Designing a minibinder against general stress protein 26

The target is general stress protein 26 from Salegentibacter.

Target sequence: MTNLVESIKTGMLITCLSDRPLNVVPMTTKKIDGEGNIWFLSRLDSSQNCNIAQEPEIQLLYSAPNNKEFISIYGMASISLNPEKLKELYHTSDDAWFTGLDDPNLTAIKVIPKQSYYWDEKRNNYADPFASDRIPEKDKIRTGEKGKLQL

Starting binder: GELIVRLGDDEVIIRSDDLVILRRFARAVELAAKDPKNLALLGQLLSDFIPPEVVDRHVAAIRALVEQMRAAGMSPDAIQPTVRPSGHN

Modelled complex:
Amino acid sequence: MTNLVESIKTGMLITCLSDRPLNVVPMTTKKIDGEGNIWFLSRLDSSQNCNIAQEPEIQLLYSAPNNKEFISIYGMASISLNPEKLKELYHTSDDAWFTGLDDPNLTAIKVIPKQSYYWDEKRNNYADPFASDRIPEKDKIRTGEKGKLQL
Amino acid sequence: GELIVRLGDDEVIIRSDDLVILRRFARAVELAAKDPKNLALLGQLLSDFIPPEVVDRHVAAIRALVEQMRAAGMSPDAIQPTVRPSGHN
């Protein structure tokens, strides 16, 4: 299932979850690491960076409606300047947003998933949100065993 | 190298061999001068590199400069962080 997030790429990141209206921005998923953490590049001066530094709780939504695949992820976010991680995440396509690895606005967002819900009608895969709240998506995904996800 | 954050005769100095990282800290200080909510961002960026008690001291010192600037009715541009190489380059 981690490959599904990587294949969709664009997630809707929701920050400062108590605010109304919700603070939502599209973010390109750069990587899911070996611990299941989700990584993005982000401008230092962005509203999402300020929001995450204030309140680390976030929601990520991934949608591929043509494949009827949907993922909702609750997690904790942090901002990182780790040089080895930035070098790992940075790709030449990011030159559209940054002047390179030395750009003073270059930062990374790390998301540690806590709870996730998954719909995959293409494979008749459903996740029961009441059954999976203590088992992160990366650790346990039960294909075809649940009837439907209640949204 | 050094990041120097100055308001009048008061200054805060943050040292690192990585000038790129210092420029990122400088950018966060500029944001905090415009909106003190960004002091939390500065603190989070520093925490990758230095112990929490040192982070707290630097953030508190910069908060004091920002508060002094605002109390005096000064522009955020009164705090102009400067990054310079070490004198041994």
């Amino acid at each position: 299932m981690t490959n599904l997030v990587e294949s969709i790429k664009t997630g809707m990141l929701i920050t400062c979850l108590s605010d109304r209206p919700l603070n939502v921005v599209p973010m390109t998923t750069k990587k899911i690491d070996g611990e299941g953490n989700i990584w993005f590049l982000s401008r230092l001066d962005s509203s999402q960076n300020c929001n995450i530094a204030q309140e680390p709780e976030i929601q990520l939504l991934y949608s591929a409606p043509n494949n009827k695949e949907f993922i909702s992820i609750y997690g904790m976010a942090s901002i990182s300047l780790n040089p080895e991680k930035l070098k790992e995440l940075y790709h030449t396509s990011d030159d559209a947003w940054f002047t390179g690895l030395d750009d003073p606005n270059l930062t990374a967002i790390k998301v540690i998933p806590k709870q996730s819900y998954y719909w995959d009608e293409k494979r008749n895969n459903y996740a029961d949100p009441f059954a999976s709240d203590r088992i992160p998506e990366k650790d346990k995904i039960r294909t075809g065993e649940k009837g439907k996800l209640q949204l | 190298g050094e990041l120097i954050v100055r308001l009048g005769d008061d200054e805060v100095i943050i040292r690192s061999d990585d000038l790129v990282i210092l420029r990122r800290f400088a950018r966060a200080v500029e944001l905090a001068a415009k909106d003190p909510k960004n002091l939390a961002l500065l603190g989070q960026l520093l925490s990758d590199f230095i112990p929490p008690e040192v982070v707290d001291r630097h953030v508190a010192a910069i908060r004091a400069l920002v508060e002094q600037m605002r109390a005096a009715g000064m522009s955020p541009d009164a705090i102009q962080p400067t990054v310079r190489p070490s004198g041994h380059n």

Every structure and change in binding described here is predicted rather than measured.

1. True or false: D18N+R27L would boost the binder's affinity for the target? True, predicted affinity rises, and this variant becomes the incumbent. Binder position 18, in a loop, only grazes target P83 before and after. On helix 1, R27 rests against target L44, while L27 reaches both L44 and N105. Leucine plausibly suits this nonpolar neighbor better than a charged arginine does, though the pairing prevents crediting either mutation alone.

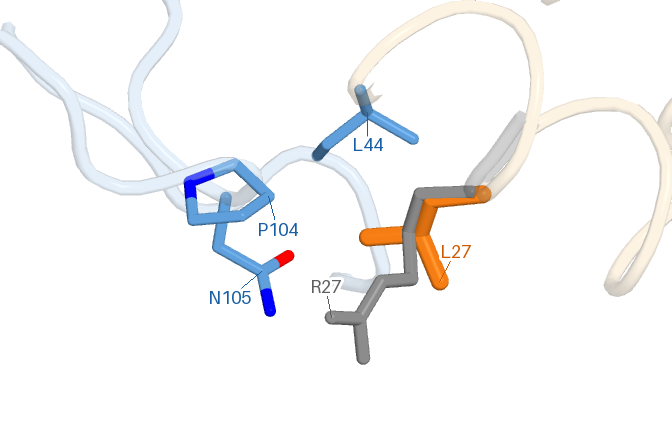
R27L beside target L44, P104 and N105, with the old side chain gray, the new one orange and target residues blue. Dashes in these pictures mark polar contacts in a single prediction; the text counts only contacts that most of the models share.

2. Is the F25M+K37E variant likely to gain or lose affinity? It is likely to lose a great deal, so the incumbent stays. Binder F25, on helix 1, lies against target L81, and K37, on helix 2, against target Q54. With the ring removed and the charge reversed, no reliable bound arrangement emerges. Either change could be responsible.

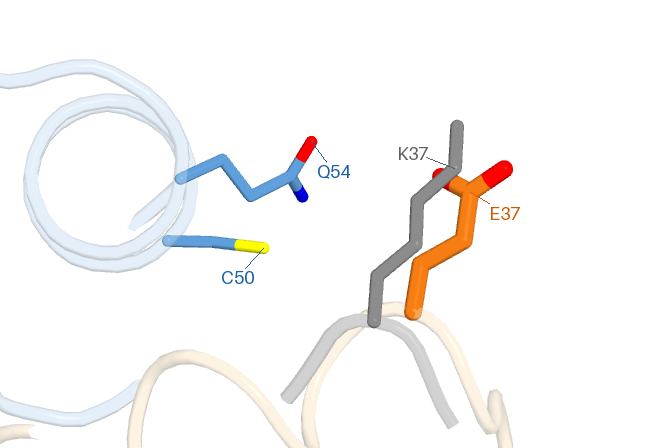
K37E with target C50 and Q54.

3. How does F49M fare against the incumbent? It fares far worse in the prediction and is dropped. F49, on binder helix 2, presses against target L81, whereas methionine makes no lasting contact with the target. Binder R24, F25 and Q44 also lose contacts, suggesting that the rigid ring helps seat both helices.

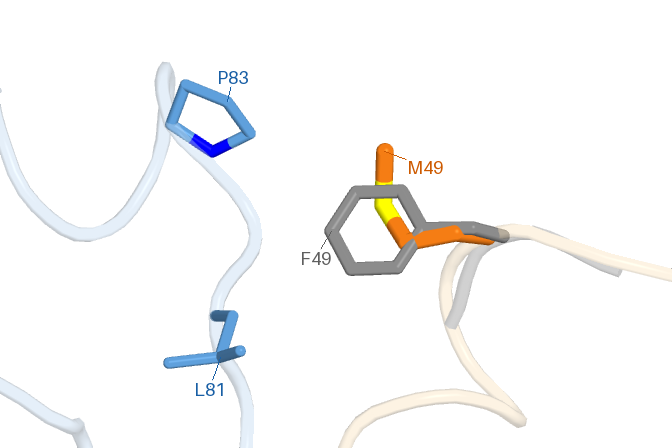
F49M with target L81 and P83.

4. Is binding lost with L27A? Yes, predicted binding declines sharply, and L27 stays. Leucine meets target L44 and N105, but alanine only brushes L44, and binder R24 loses its own contact with that residue. Position 27 seems to need enough length to cover this patch.

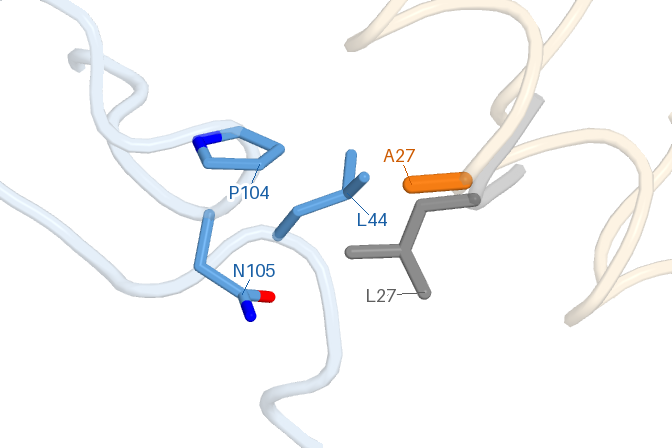
L27A with target L44, P104 and N105.

5. What is the expected outcome of Q44T? Binding is probably diminished, so the incumbent holds. Binder Q44, on helix 2, lies along target strand residues S78 and I79 and hydrogen-bonds to the I79 backbone. Threonine still touches I79 but loses both the bond and S78, presumably because it is too short.

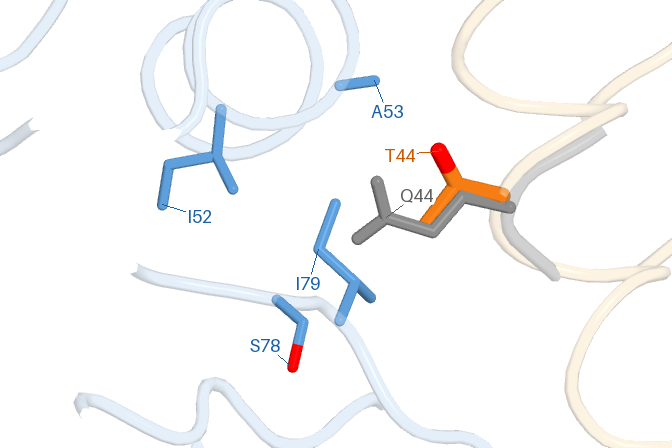
Q44T with target I52, A53, S78 and I79.

6. True or false: R24F+F25I would raise affinity? False; predicted affinity falls steeply, and the pair is discarded. Binder R24, on helix 1, nestles among target L44, L81, P104 and L106 and hydrogen-bonds to the backbones of L101, D103 and L106. The variant has no dependable docked position. Phenylalanine cannot supply those bonds, a likely cause, although replacing F25, which rests on target L81, may also contribute.

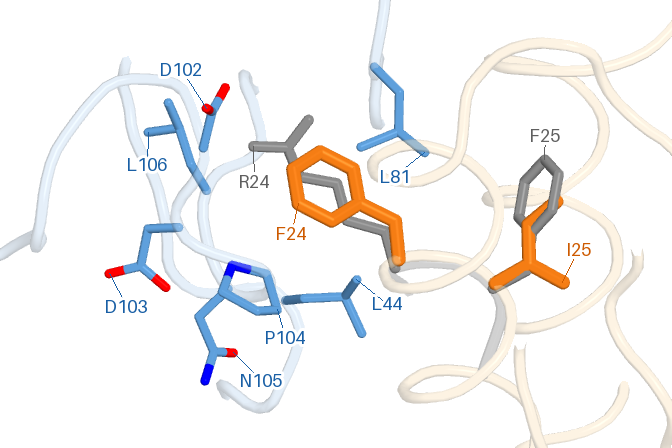
R24F+F25I laid onto the earlier design's pose, with target L44, L81 and D102 through L106.

7. Should L31N+A40V gain or lose affinity? It is expected to lose heavily, and neither mutation is kept. Binder L31, on helix 1, touches target D45, and A40, on helix 2, sits against target A53. The variant finds no convincing placement. Asparagine gives up nonpolar surface and valine may crowd a close fit, but their effects cannot be separated.

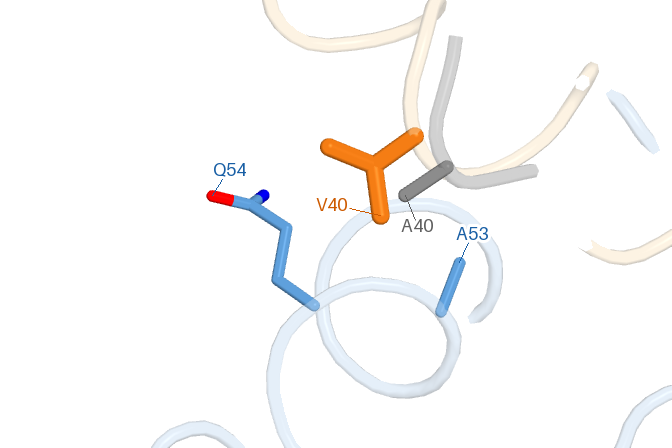
A40V with target A53 and Q54.

8. How does A40G+L41E compare with the incumbent? Its predicted binding is far worse, so it is set aside. Binder A40 meets target A53, while its helix 2 neighbor L41 fits among target L44, N49, A53 and I79. After mutation, the binding position becomes uncertain. Glycine can loosen a helix, and glutamate brings charge into a largely nonpolar site, so both are plausible liabilities.

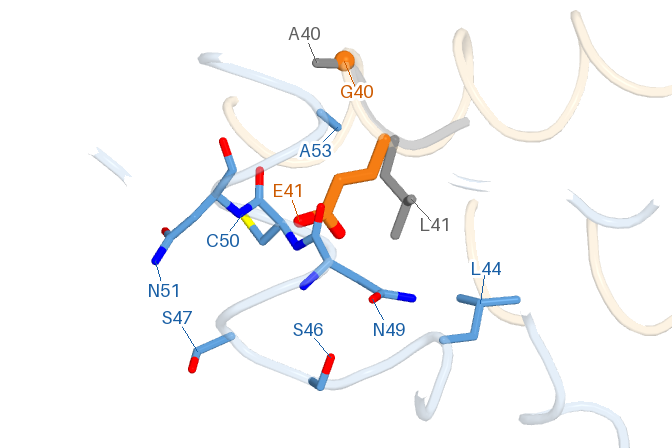
A40G+L41E laid onto the earlier design's pose, with target L44, S46, S47, N49, C50, N51 and A53.

9. Does A40I+D48H cost binding? Yes, modelled binding drops greatly, and the incumbent remains. Binder I40 touches target Q54 as well as A53. Further along helix 2, D48 hydrogen-bonds to target S80 and the L81 backbone, and histidine trades these for a bond to the I79 backbone. Contacts also shift at binder R24, F25 and Q44, hinting that one or both larger side chains disturb the fit.

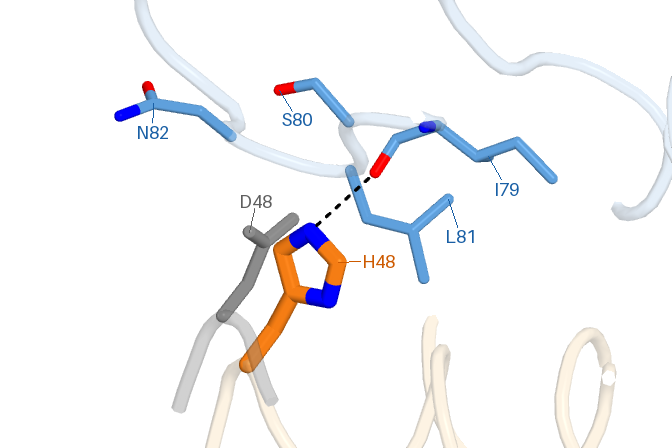
D48H with target I79, S80, L81 and N82.

10. What outcome is expected from R24H+Q44T? Probably much weaker binding, so neither is carried forward. Binder H24 keeps the backbone bond to target L106 but loses those to L101 and D103. T44 merely skims target A53, with no bond to I79, and binder D48 loses its bond to target L81. Q44T alone gives a smaller predicted loss, which suggests that histidine adds damage of its own.

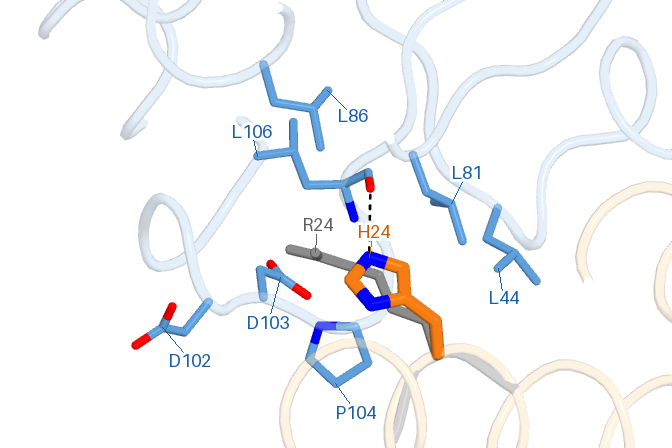
R24H with target L44, L81, L86, D102, D103, P104 and L106.

11. True or false: D48Q would boost affinity? True, computed affinity goes up, and this variant is the new incumbent. Binder D48 hydrogen-bonds to target S80 and the L81 backbone. Q48 lies against S80 and bonds to the backbones of both I79 and L81. Its longer, neutral amide can donate and accept hydrogen bonds, which probably suits an exposed strand edge. A few contacts are lost elsewhere, while binder R23 and L27 gain target P104.

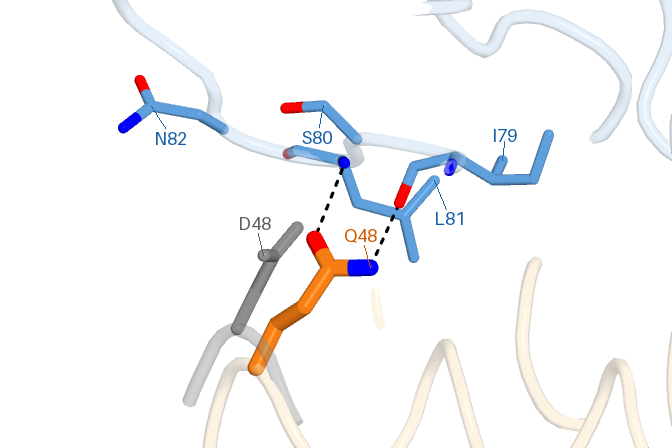
D48Q with target I79, S80, L81 and N82.

12. Is L41E likely to gain or lose affinity? It is likely to lose a lot, and L41 is retained. In the incumbent, this leucine sits against target L44 and A53, but with glutamate no trustworthy complex is predicted. The mutation is therefore damaging even without A40G, probably because burying a carboxylate against nonpolar side chains is costly.

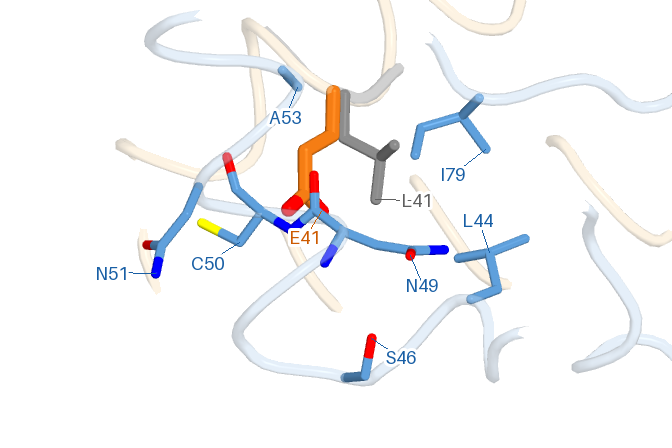
L41E laid onto the earlier design's pose, with target L44, S46, N49, C50, N51, A53 and I79.

13. How does L41I fare against the incumbent? It is predicted to fare far worse and is not adopted. Isoleucine keeps target L44 and A53 and adds N49 and C50, so its own contacts do not explain the loss. However, binder R24 stops packing against target L106, and binder L45 loses target I79. Branching close to the backbone may nudge the helix, implying that shape matters here as well as hydrophobicity.

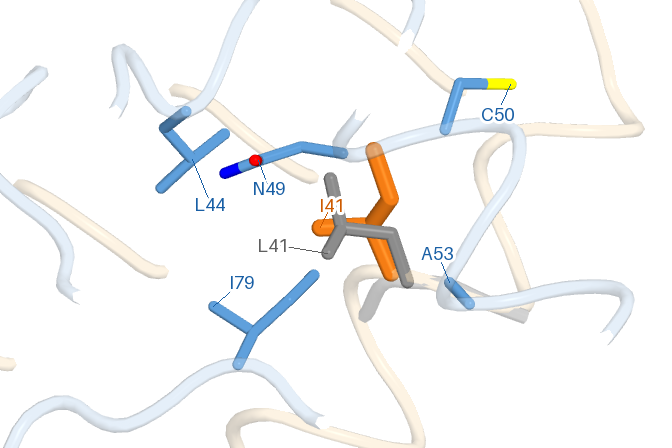
L41I with target L44, N49, C50, A53 and I79.

14. Is binding lost with K37L+Q48F? Yes, predicted binding falls markedly, leaving the incumbent in place. Binder K37 makes a backbone hydrogen bond with target Q54, whereas L37 only rests against it. F48 hardly reaches target S80 and L81, and its ring cannot make glutamine's bonds to the strand. Both sites give up polar interactions, so the blame cannot be assigned to one.

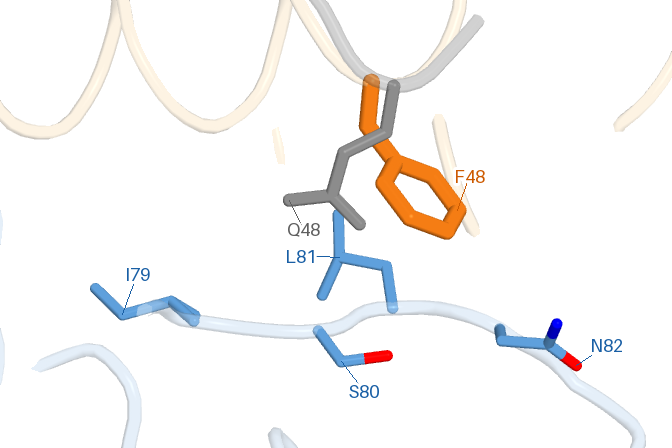
Q48F with target I79, S80, L81 and N82.

15. What is the expected outcome of L41K+Q44E? Binding is probably greatly diminished, and the pair is dropped. The contacts of binder L41 with target L44 and A53, and of binder Q44 with target I79, give way to an unresolved binding position. Lysine puts charge in the nonpolar site, while glutamate lacks glutamine's hydrogen-bond donor. Either could account for the result.

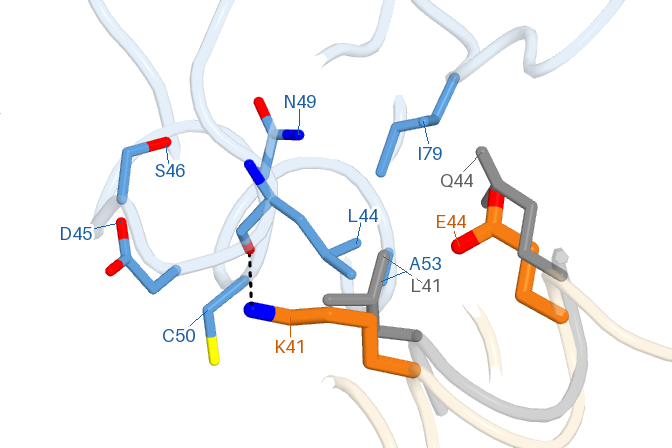
L41K+Q44E with target L44, D45, S46, N49, C50, A53 and I79.

16. True or false: L45F would improve affinity? False; modelled affinity goes down sharply, so L45 stays. At this helix 2 position, leucine and phenylalanine both touch target L44, I79 and L81. Yet binder I21 loses target L81, and Q48 loses target S80. The ring may be too bulky, propping the neighboring side chains away.

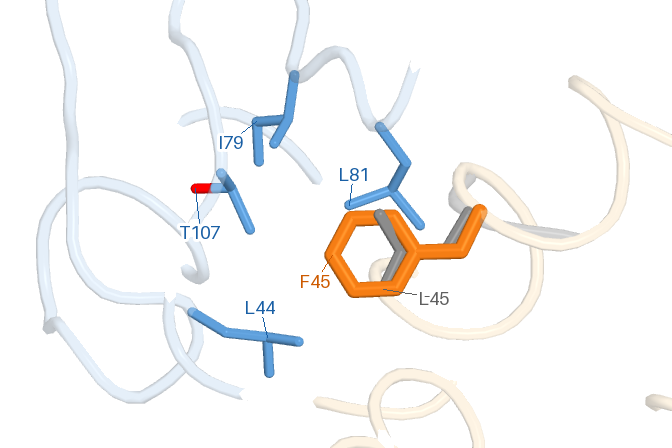
L45F with target L44, I79, L81 and T107.

17. Should R23Q+F49I gain or lose affinity? It is likely to lose affinity, and the incumbent stands. Binder position 23, on helix 1, touches target P104 as either arginine or glutamine. I49 makes no stable target contact, and binder R24 also loses target L81. The resemblance to F49M points toward the missing ring, though R23Q is not tested alone.

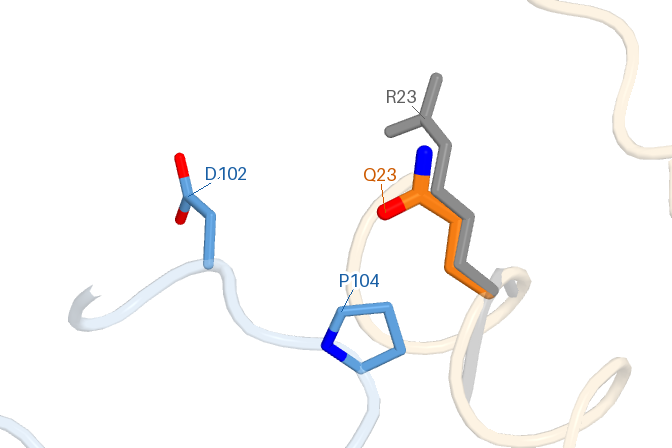
R23Q with target D102 and P104.

The best design overall comes from variant 11 and carries D18N+R27L+D48Q. It is predicted to bind far better than the starting binder, with a confidently modelled interface.

Final binder: GELIVRLGDDEVIIRSDNLVILRRFALAVELAAKDPKNLALLGQLLSQFIPPEVVDRHVAAIRALVEQMRAAGMSPDAIQPTVRPSGHN

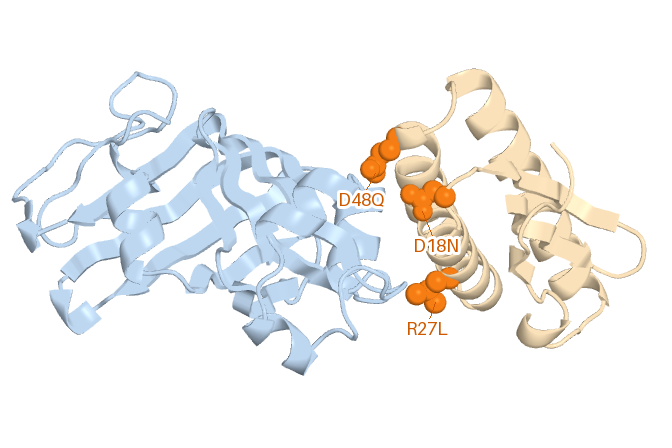
The final complex, with the target pale blue, the binder pale orange and side chains that differ from the start as orange spheres.

The predictions favor a binder that covers the target's nonpolar L44, I79 and L81 with closely fitting side chains: leucine at binder positions 27, 41 and 45, and phenylalanine at 49. Around this patch, they favor hydrogen bonds to the target's backbone. Binder R24 reaches the loop and strand from L101 to L106, while Q44 and Q48 hold the strand edge at I79 and L81. Keeping a small A40 opposite target A53 also looks prudent, though the evidence comes only from paired mutations.

The predictions disfavor charge or isoleucine's branching at binder position 41, extra bulk at 45, a small side chain at 27 and loss of the ring at 49. They also disfavor replacing the long polar side chains at 24, 44 and 48 with ones that cannot make the same backbone bonds.